Interviewer: The target is a bacterial MnmC-like methyltransferase domain-containing protein, with the sequence MKAPKPEATGDGSLTLHHPDYGQTYHSRHGAVTESRHVFLEQGGVGERLRAGAPTRVLEVGFGLGLNFLLGADLALAHDTVFDYTGLECALLPRQRLAELDYGRWLAHHGLQQALLAALPEQPPATGRIRMRHGPVHLELLLGDATARPWQGRFHAIWLDAFSPDANPELWTEPFLAALADALLPGGCLSTYSARGAVRRALQAAGLRVEKRPGPPGKREMLRAWRD

The starting minibinder is MSRDDDDDDDDDDRRRRRRRRKDDLDDELEWLLLMLPEMLKGGGGMSPSTIRKLIEHIIDVLEARKKNDDDDDDDDRRRRRR

Predicted starting complex, target first:
Amino acid sequence: MKAPKPEATGDGSLTLHHPDYGQTYHSRHGAVTESRHVFLEQGGVGERLRAGAPTRVLEVGFGLGLNFLLGADLALAHDTVFDYTGLECALLPRQRLAELDYGRWLAHHGLQQALLAALPEQPPATGRIRMRHGPVHLELLLGDATARPWQGRFHAIWLDAFSPDANPELWTEPFLAALADALLPGGCLSTYSARGAVRRALQAAGLRVEKRPGPPGKREMLRAWRD
Amino acid sequence: MSRDDDDDDDDDDRRRRRRRRKDDLDDELEWLLLMLPEMLKGGGGMSPSTIRKLIEHIIDVLEARKKNDDDDDDDDRRRRRR
């Protein structure tokens, strides 16, 4: 009664509908498929991890933790350091995340349980959560992402917030410029959004922006390189 | 692009980019060195393969840092020799 049940997407993976934004956390055409395409592969993280290169990622929108779990799973498969920082303003209660059963999509079946064990049952509005699991390190920074709470530089940035219409403060020119400044040389920002305003803002921030084939259900996505 | 490129705005842009690149490489090196205590703890969750890959990457960053410093020194010499 209180919260909607998980919904199946086109590849059989689950997502949730966010009542305040009127959108699901992931594409209904395939949550795992979209995550792998947009963030692991098009963002260059998969290539780094398979090559054994230690990889540091900043994600705007931890959400349901799917992108983290898929990146961490690949890092474990290749014995490679994966240092993930996630920004989240409204972390779901642990029980809601557990309903998604993402562990069955992972080669390391216990990885989702390790994540859940690190999460509080009732998450605070602000704070920091940390987890270590072999070469995988996670830090969640809870609160307002526009306060730019991260530190250091990243090999990849995953811009996985709700759409610009739903969550406009995370798609402004100043915020996108701050993300661009957080990229290491050769680093990449990737996002499912292909809107012209997002593309122009990333270009104005000095990044080399590319339109790429989108995941199922979308024609295009963007990725942006710091050369 | 030789020593006869003397547009002051272009030279300032190059110095700004090299300084930012130095800062970025220093930030990456600092992050990598924070991982070293995890290596020294042994069975704390990093395999020998993971440790070797971390060390190899630290070496790569140090080499990139040295190259950036060498390029900066070369630019200074060219300016002085005019």

Designer: Every structure and change in binding here is a computer prediction, with nothing measured at the bench.

Interviewer: Does arginine in place of the binder's Trp31 impair binding?

Designer: Yes, binding is predicted to suffer. Trp31, on the first helix, lies against the target's Pro54, Arg56, Asp83 and His155 and hydrogen-bonds to Asp83. With arginine, the binder has no reliable placement. Arginine could in principle pair with Asp83, but it probably misses the broad ring and brings positive charge close to Arg56.

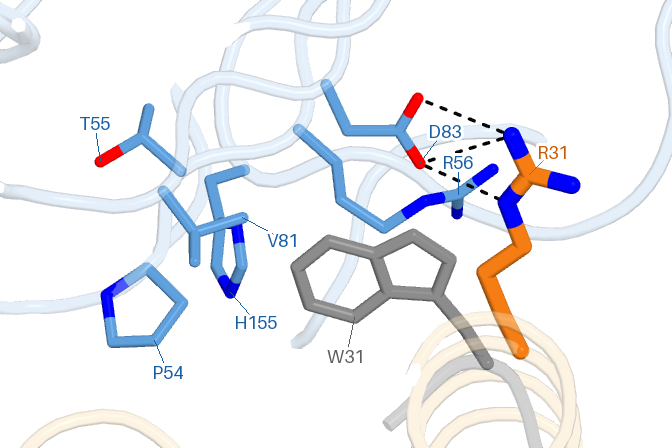
Arginine in place of binder Trp31 near target Pro54, Arg56, Asp83 and His155, with the old side chain gray, the new one orange and target residues blue. These views use one predicted model apiece and draw its polar contacts as dashes; the text counts only contacts that most of the models share.

Interviewer: With histidine in place of Trp31, does the binder hold on any differently?

Designer: Yes, it is predicted to lose hold, and again its position is uncertain. Histidine is aromatic and can donate a hydrogen bond, but it may be too small to cover the same surface. The parent keeps tryptophan.

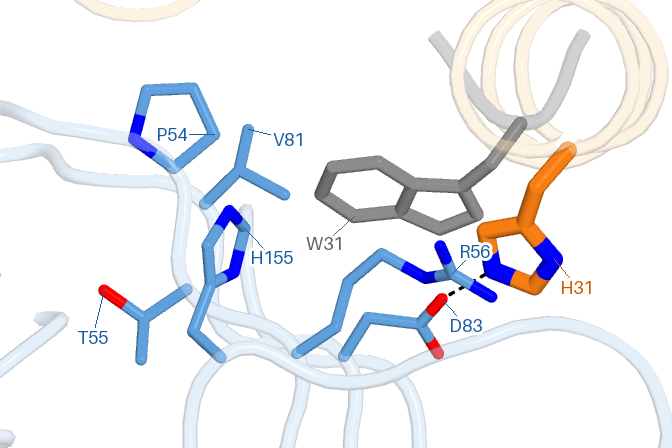
Histidine in place of binder Trp31, with target Pro54, Arg56, Asp83 and His155.

Interviewer: Does asparagine in place of the binder's Glu38 favour binding or disfavour it?

Designer: Neither, the prediction suggests. Glu38, further along the first helix, rests against the target's Arg132 and forms a salt bridge with it. Asparagine gives that up, and a backbone hydrogen bond to Arg132 appears. The charge pair seems dispensable, but with no gain, Glu38 stays.

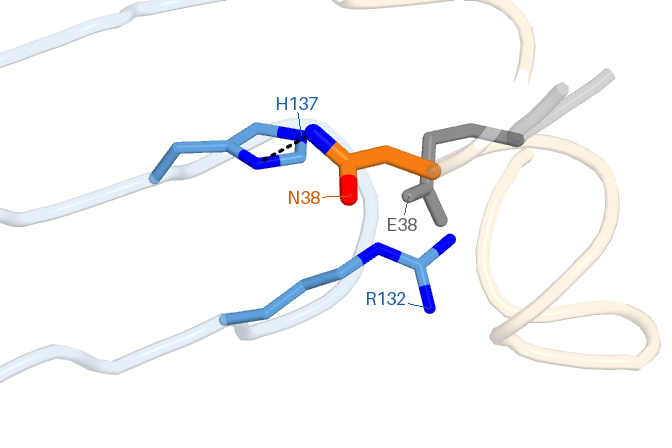
Asparagine in place of binder Glu38, with target Arg132 and His137.

Interviewer: Does leucine in place of the binder's Gly45 leave binding intact?

Designer: Yes, essentially untouched in the model. This glycine, in the loop between the helices, only grazes the target's Gly134 and Pro135. Leucine finds no lasting contact, so its greasy side chain apparently has nothing to offer here. It is not kept.

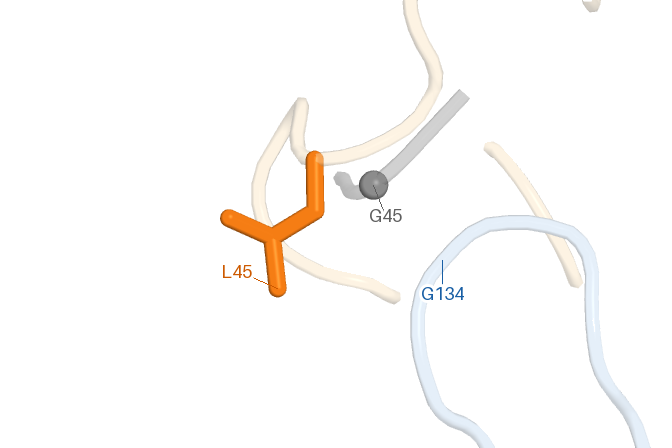
Leucine in place of binder Gly45, with target Gly134.

Interviewer: How would you rate methionine in place of the binder's Glu28?

Designer: Harmful, most likely, going by the prediction. From the first helix, Glu28 hydrogen-bonds to the target's His155 and leans on Leu184. The methionine design has no dependable binding arrangement. Methionine could suit a leucine neighbour, but it is a poor hydrogen-bond partner, so I suspect the link to His155 matters. Glutamate stays.

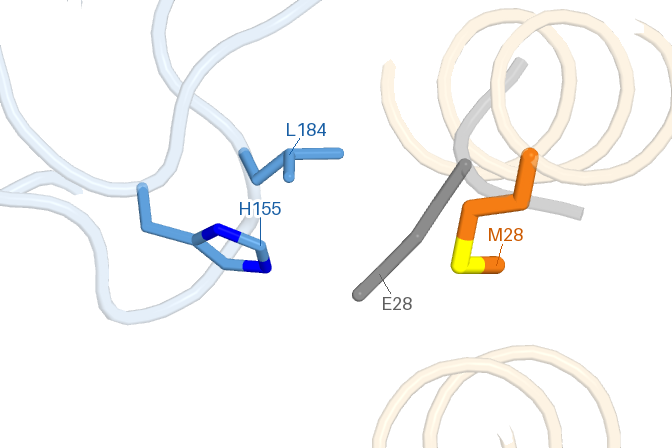
Methionine in place of binder Glu28, overlaid on the parent's pose, with target His155 and Leu184.

Interviewer: Is the design with phenylalanine in place of Asp27 a stronger binder than the parent?

Designer: Yes, it is predicted to be stronger. Asp27, also on the first helix, touches the target's Arg153 and makes a salt bridge with it. Phenylalanine keeps the touch and extends it to Arg56, Gly152 and Leu184, although the binder's Glu28 comes off Leu184. Aromatic rings sit well against arginines, and the wider coverage plausibly outweighs the lost charge pair. This becomes the parent.

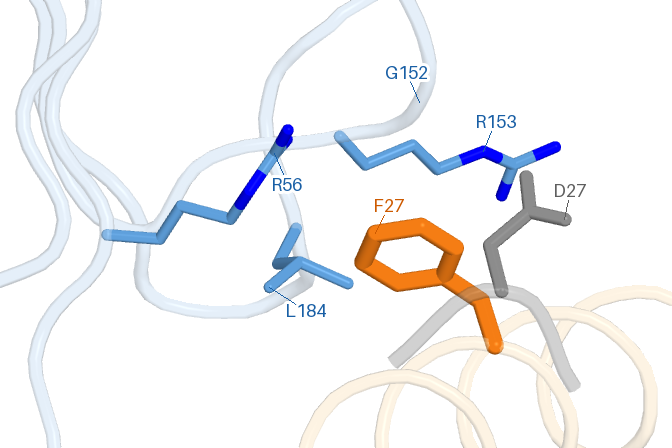
Phenylalanine in place of binder Asp27, with target Arg56, Gly152, Arg153 and Leu184.

Interviewer: Take valine in place of Glu28, alanine in place of Ser47, glutamate in place of Ser49 and glycine in place of Lys53. Together, do these binder edits impair binding?

Designer: Yes, predicted binding is severely impaired. In the parent, Glu28 bonds to the target's His155, the loop's Ser47 skims Asp79, and Ser49 on the second helix rests on Asp79. Lys53 lies against Gly52 and bonds to the backbone of His78. The new design has no trustworthy pose. Valine cannot make glutamate's bond, the new glutamate may repel Asp79, and glycine tends to loosen helices, but no single edit can be blamed. All are dropped.

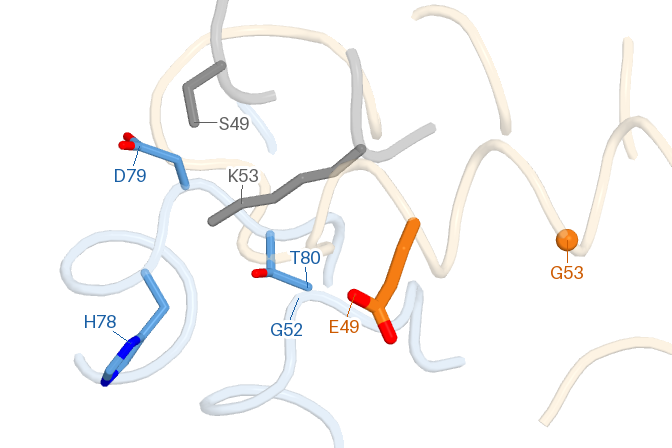
Glycine in place of binder Lys53 and glutamate in place of Ser49, overlaid on the parent's pose, with target Gly52, His78, Asp79 and Thr80.

Interviewer: With tyrosine in place of the binder's Trp31, does the grip change?

Designer: Yes, the modelled grip weakens. Tyrosine still meets the target's Arg56 and His155, but loses Pro54, Thr55 and Asp83, including the hydrogen bond. Contacts shift elsewhere too: the binder's Glu28 gains a salt bridge with Arg48, for example, while Glu38 loses its bridge with Arg132. As arginine and histidine also fall short, tryptophan's shape and ring NH together seem to be what fits, and it stays.

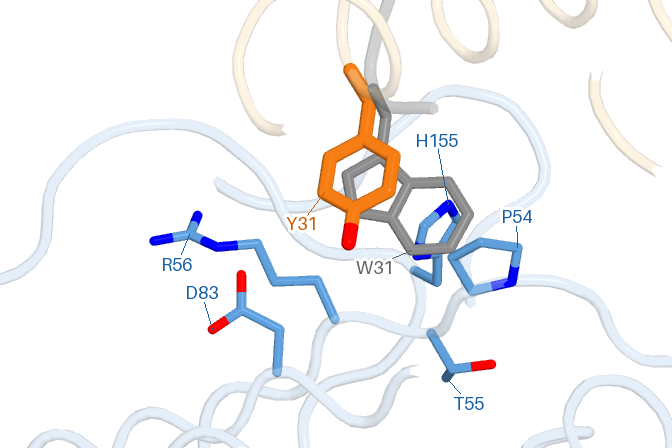
Tyrosine in place of binder Trp31, with the parent overlaid on the new pose, beside target Pro54, Thr55, Arg56, Asp83 and His155.

Interviewer: Does tyrosine in place of the binder's Phe27 favour binding or disfavour it?

Designer: Neither, it seems from the model. The ring stays against the target's Gly152 and Arg153, leaves Leu184, and meets Arg56 through a hydrogen bond instead of packing. A few contacts appear elsewhere, but the gains and losses seem to balance, so phenylalanine remains.

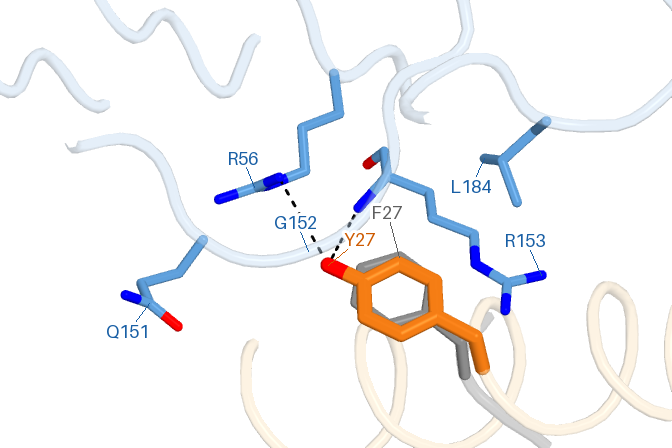
Tyrosine in place of binder Phe27, with target Arg56, Gly152, Arg153 and Leu184.

Interviewer: Does aspartate in place of the binder's Arg20 leave binding intact?

Designer: No, it is expected to impair binding. Arg20, on the first helix, sits near the target's Arg153 and Arg226, so reversing its charge might look helpful. Yet aspartate makes no consistent contact with the target, perhaps because it is too short. Elsewhere, the binder's Ser49 gains a hydrogen bond to Asp79 and Glu38 leaves His137. These contacts do not clearly explain the loss. Arginine stays.

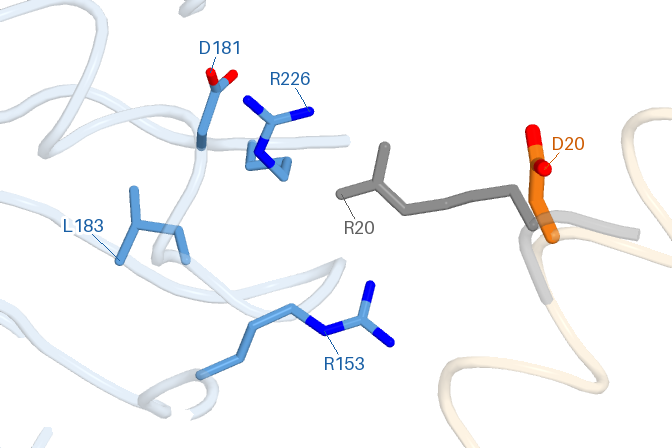
Aspartate in place of binder Arg20, with target Arg153, Asp181 and Arg226.

Interviewer: How do you rate tryptophan in place of the binder's Phe27?

Designer: Most likely beneficial, as modelled. Tryptophan keeps the contacts with the target's Arg56, Gly152 and Arg153. It gives up Leu184, which the binder's Glu28 regains, while Glu38 slips off His137. The larger, electron-rich ring may suit the arginines better than either phenylalanine or tyrosine does. This is the new parent.

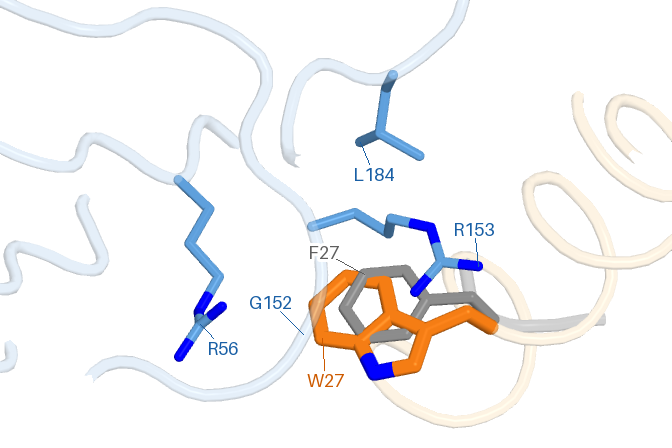
Tryptophan in place of binder Phe27, with target Arg56, Gly152, Arg153 and Leu184.

Interviewer: Does lysine in place of Arg20 make a stronger binder than the parent?

Designer: No, the two are predicted to be equivalent. In this parent, Arg20 forms a salt bridge with the target's Asp181, bonds to its backbone and touches Arg226. Lysine keeps the links to Asp181, but not the packing against Arg226. A long, positive side chain reaching Asp181 may be what counts, which would also fit aspartate's poorer showing. The parent is unchanged.

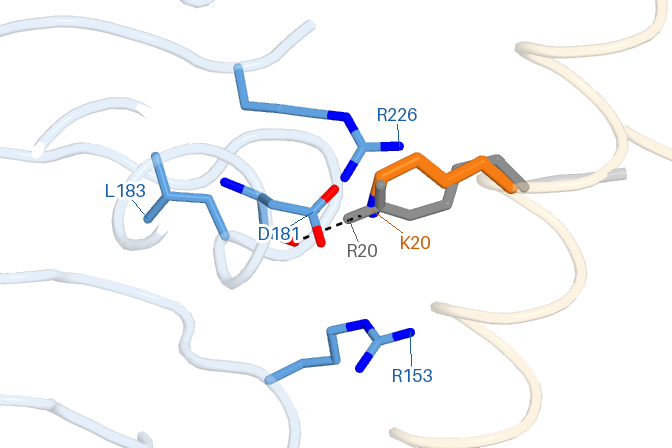
Lysine in place of binder Arg20, with target Arg153, Asp181 and Arg226.

Interviewer: Does tyrosine in place of the binder's His57 impair binding?

Designer: No, it improves predicted binding. His57, on the second helix, rests on the target's Pro54. Tyrosine keeps that contact, spreads onto Ala53 and hydrogen-bonds to Arg48. Proline is a good partner for an aromatic face, and tyrosine's extra length probably brings its hydroxyl within reach of the arginine. The edit is carried forward.

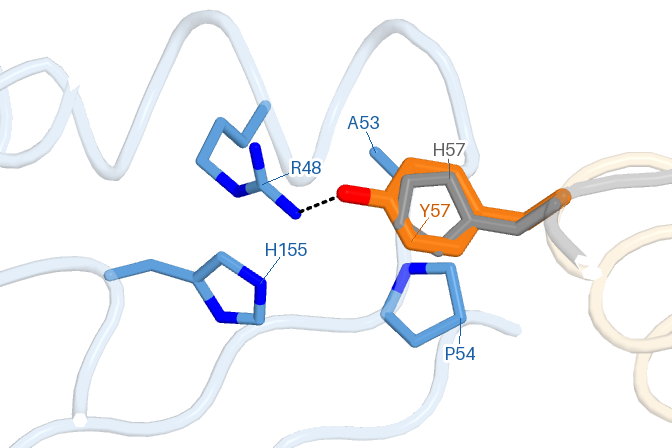
Tyrosine in place of binder His57, with target Arg48, Ala53 and Pro54.

Interviewer: With lysine in place of Arg20, asparagine in place of Arg21, proline in place of Gly44 and valine in place of Thr50, does the binder hold on any differently?

Designer: Yes, it holds on better in the prediction. Lys20 preserves the bond to the backbone of the target's Asp181. Asn21 stays against Pro185 and adds a hydrogen bond to Arg226. In the loop, where Gly44 has no stable contact, Pro44 makes a backbone-to-backbone hydrogen bond with Gly134, perhaps helped by proline's stiffness. Val50, on the second helix, gives up threonine's bond to the Asp79 backbone but touches both Asp79 and Pro135. The binder's Leu25 also settles onto Pro185, and Met46 onto Gly134.

Lysine alone is neutral in the earlier comparison, and the other edits are not isolated, so the credit belongs to the set. All of them enter the parent.

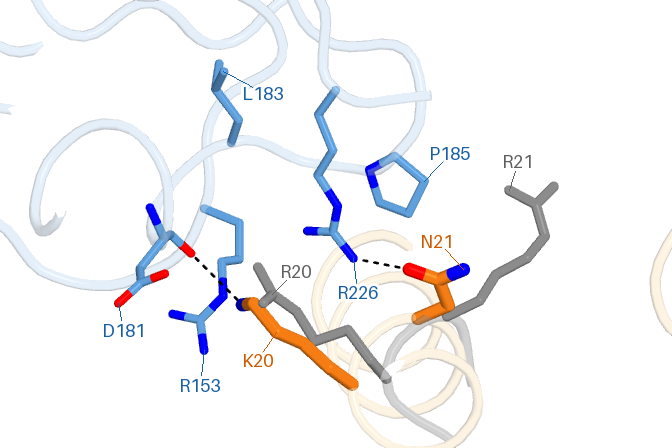
Lysine in place of binder Arg20 and asparagine in place of Arg21, with target Asp181, Pro185 and Arg226.

Interviewer: Do leucine in place of Lys20, histidine in place of Glu28, histidine in place of Ser47 and tyrosine in place of Leu54 together favour binding or disfavour it?

Designer: They strongly disfavour it in the model. In the parent, Lys20 bonds to the backbone of the target's Asp181, Glu28 engages His155 and Leu184, Ser47 brushes Asp79, and Leu54 sits on Pro54. With the edits, the binder cannot be placed with any assurance. Leucine's side chain cannot hydrogen-bond, histidine may not reproduce glutamate's bond, and tyrosine may crowd Pro54, but their effects cannot be separated. None is kept.

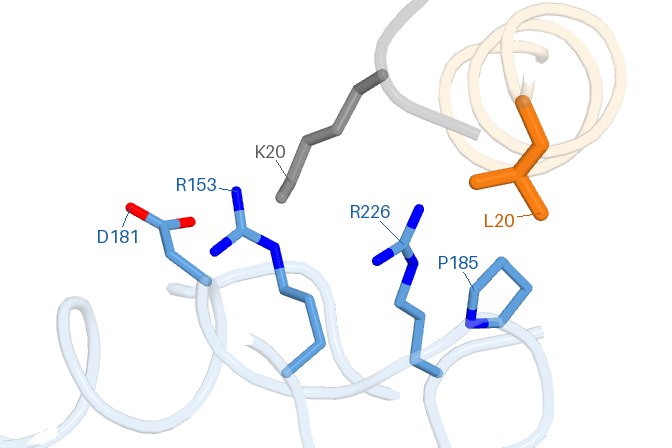
Leucine in place of binder Lys20, overlaid on the parent's pose, with target Arg153, Asp181, Pro185 and Arg226.

Interviewer: Which design comes out best overall?

Designer: The one carrying Lys20, Asn21, Trp27, Pro44, Val50 and Tyr57. It is predicted to bind far better than the starting design, with a confidently modelled interface. Its sequence is MSRDDDDDDDDDDRRRRRRKNKDDLDWELEWLLLMLPEMLKGGPGMSPSVIRKLIEYIIDVLEARKKNDDDDDDDDRRRRRR

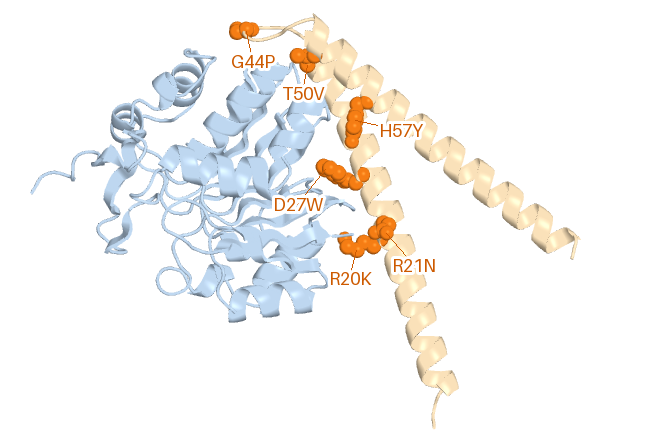
The whole final complex, with the target pale blue, the binder pale orange and side chains that differ from the start as orange spheres.

Interviewer: What does this target want from a binder?

Designer: The predictions favour aromatic rings at binder positions 27, 31 and 57: tryptophan against the target's Arg56, Gly152 and Arg153, tryptophan spanning Pro54 to His155 and bonding to Asp83, and tyrosine over Pro54, reaching Arg48. Around these, they favour glutamate at 28 for His155 and arginine or lysine at 20 for Asp181. The binder's Asp24 pairs with Arg153 and Arg226, though it is never varied, and Asn21, Pro44 and Val50 are supported only as a group. The edits tried at 38 and 45 make little difference.

They argue against replacing Trp31, even with a smaller aromatic, and against disturbing Glu28, since every design that does so fares worse. They also warn against choosing acids just because target arginines are near: aspartate does worse than arginine at 20, and worse than a ring at 27.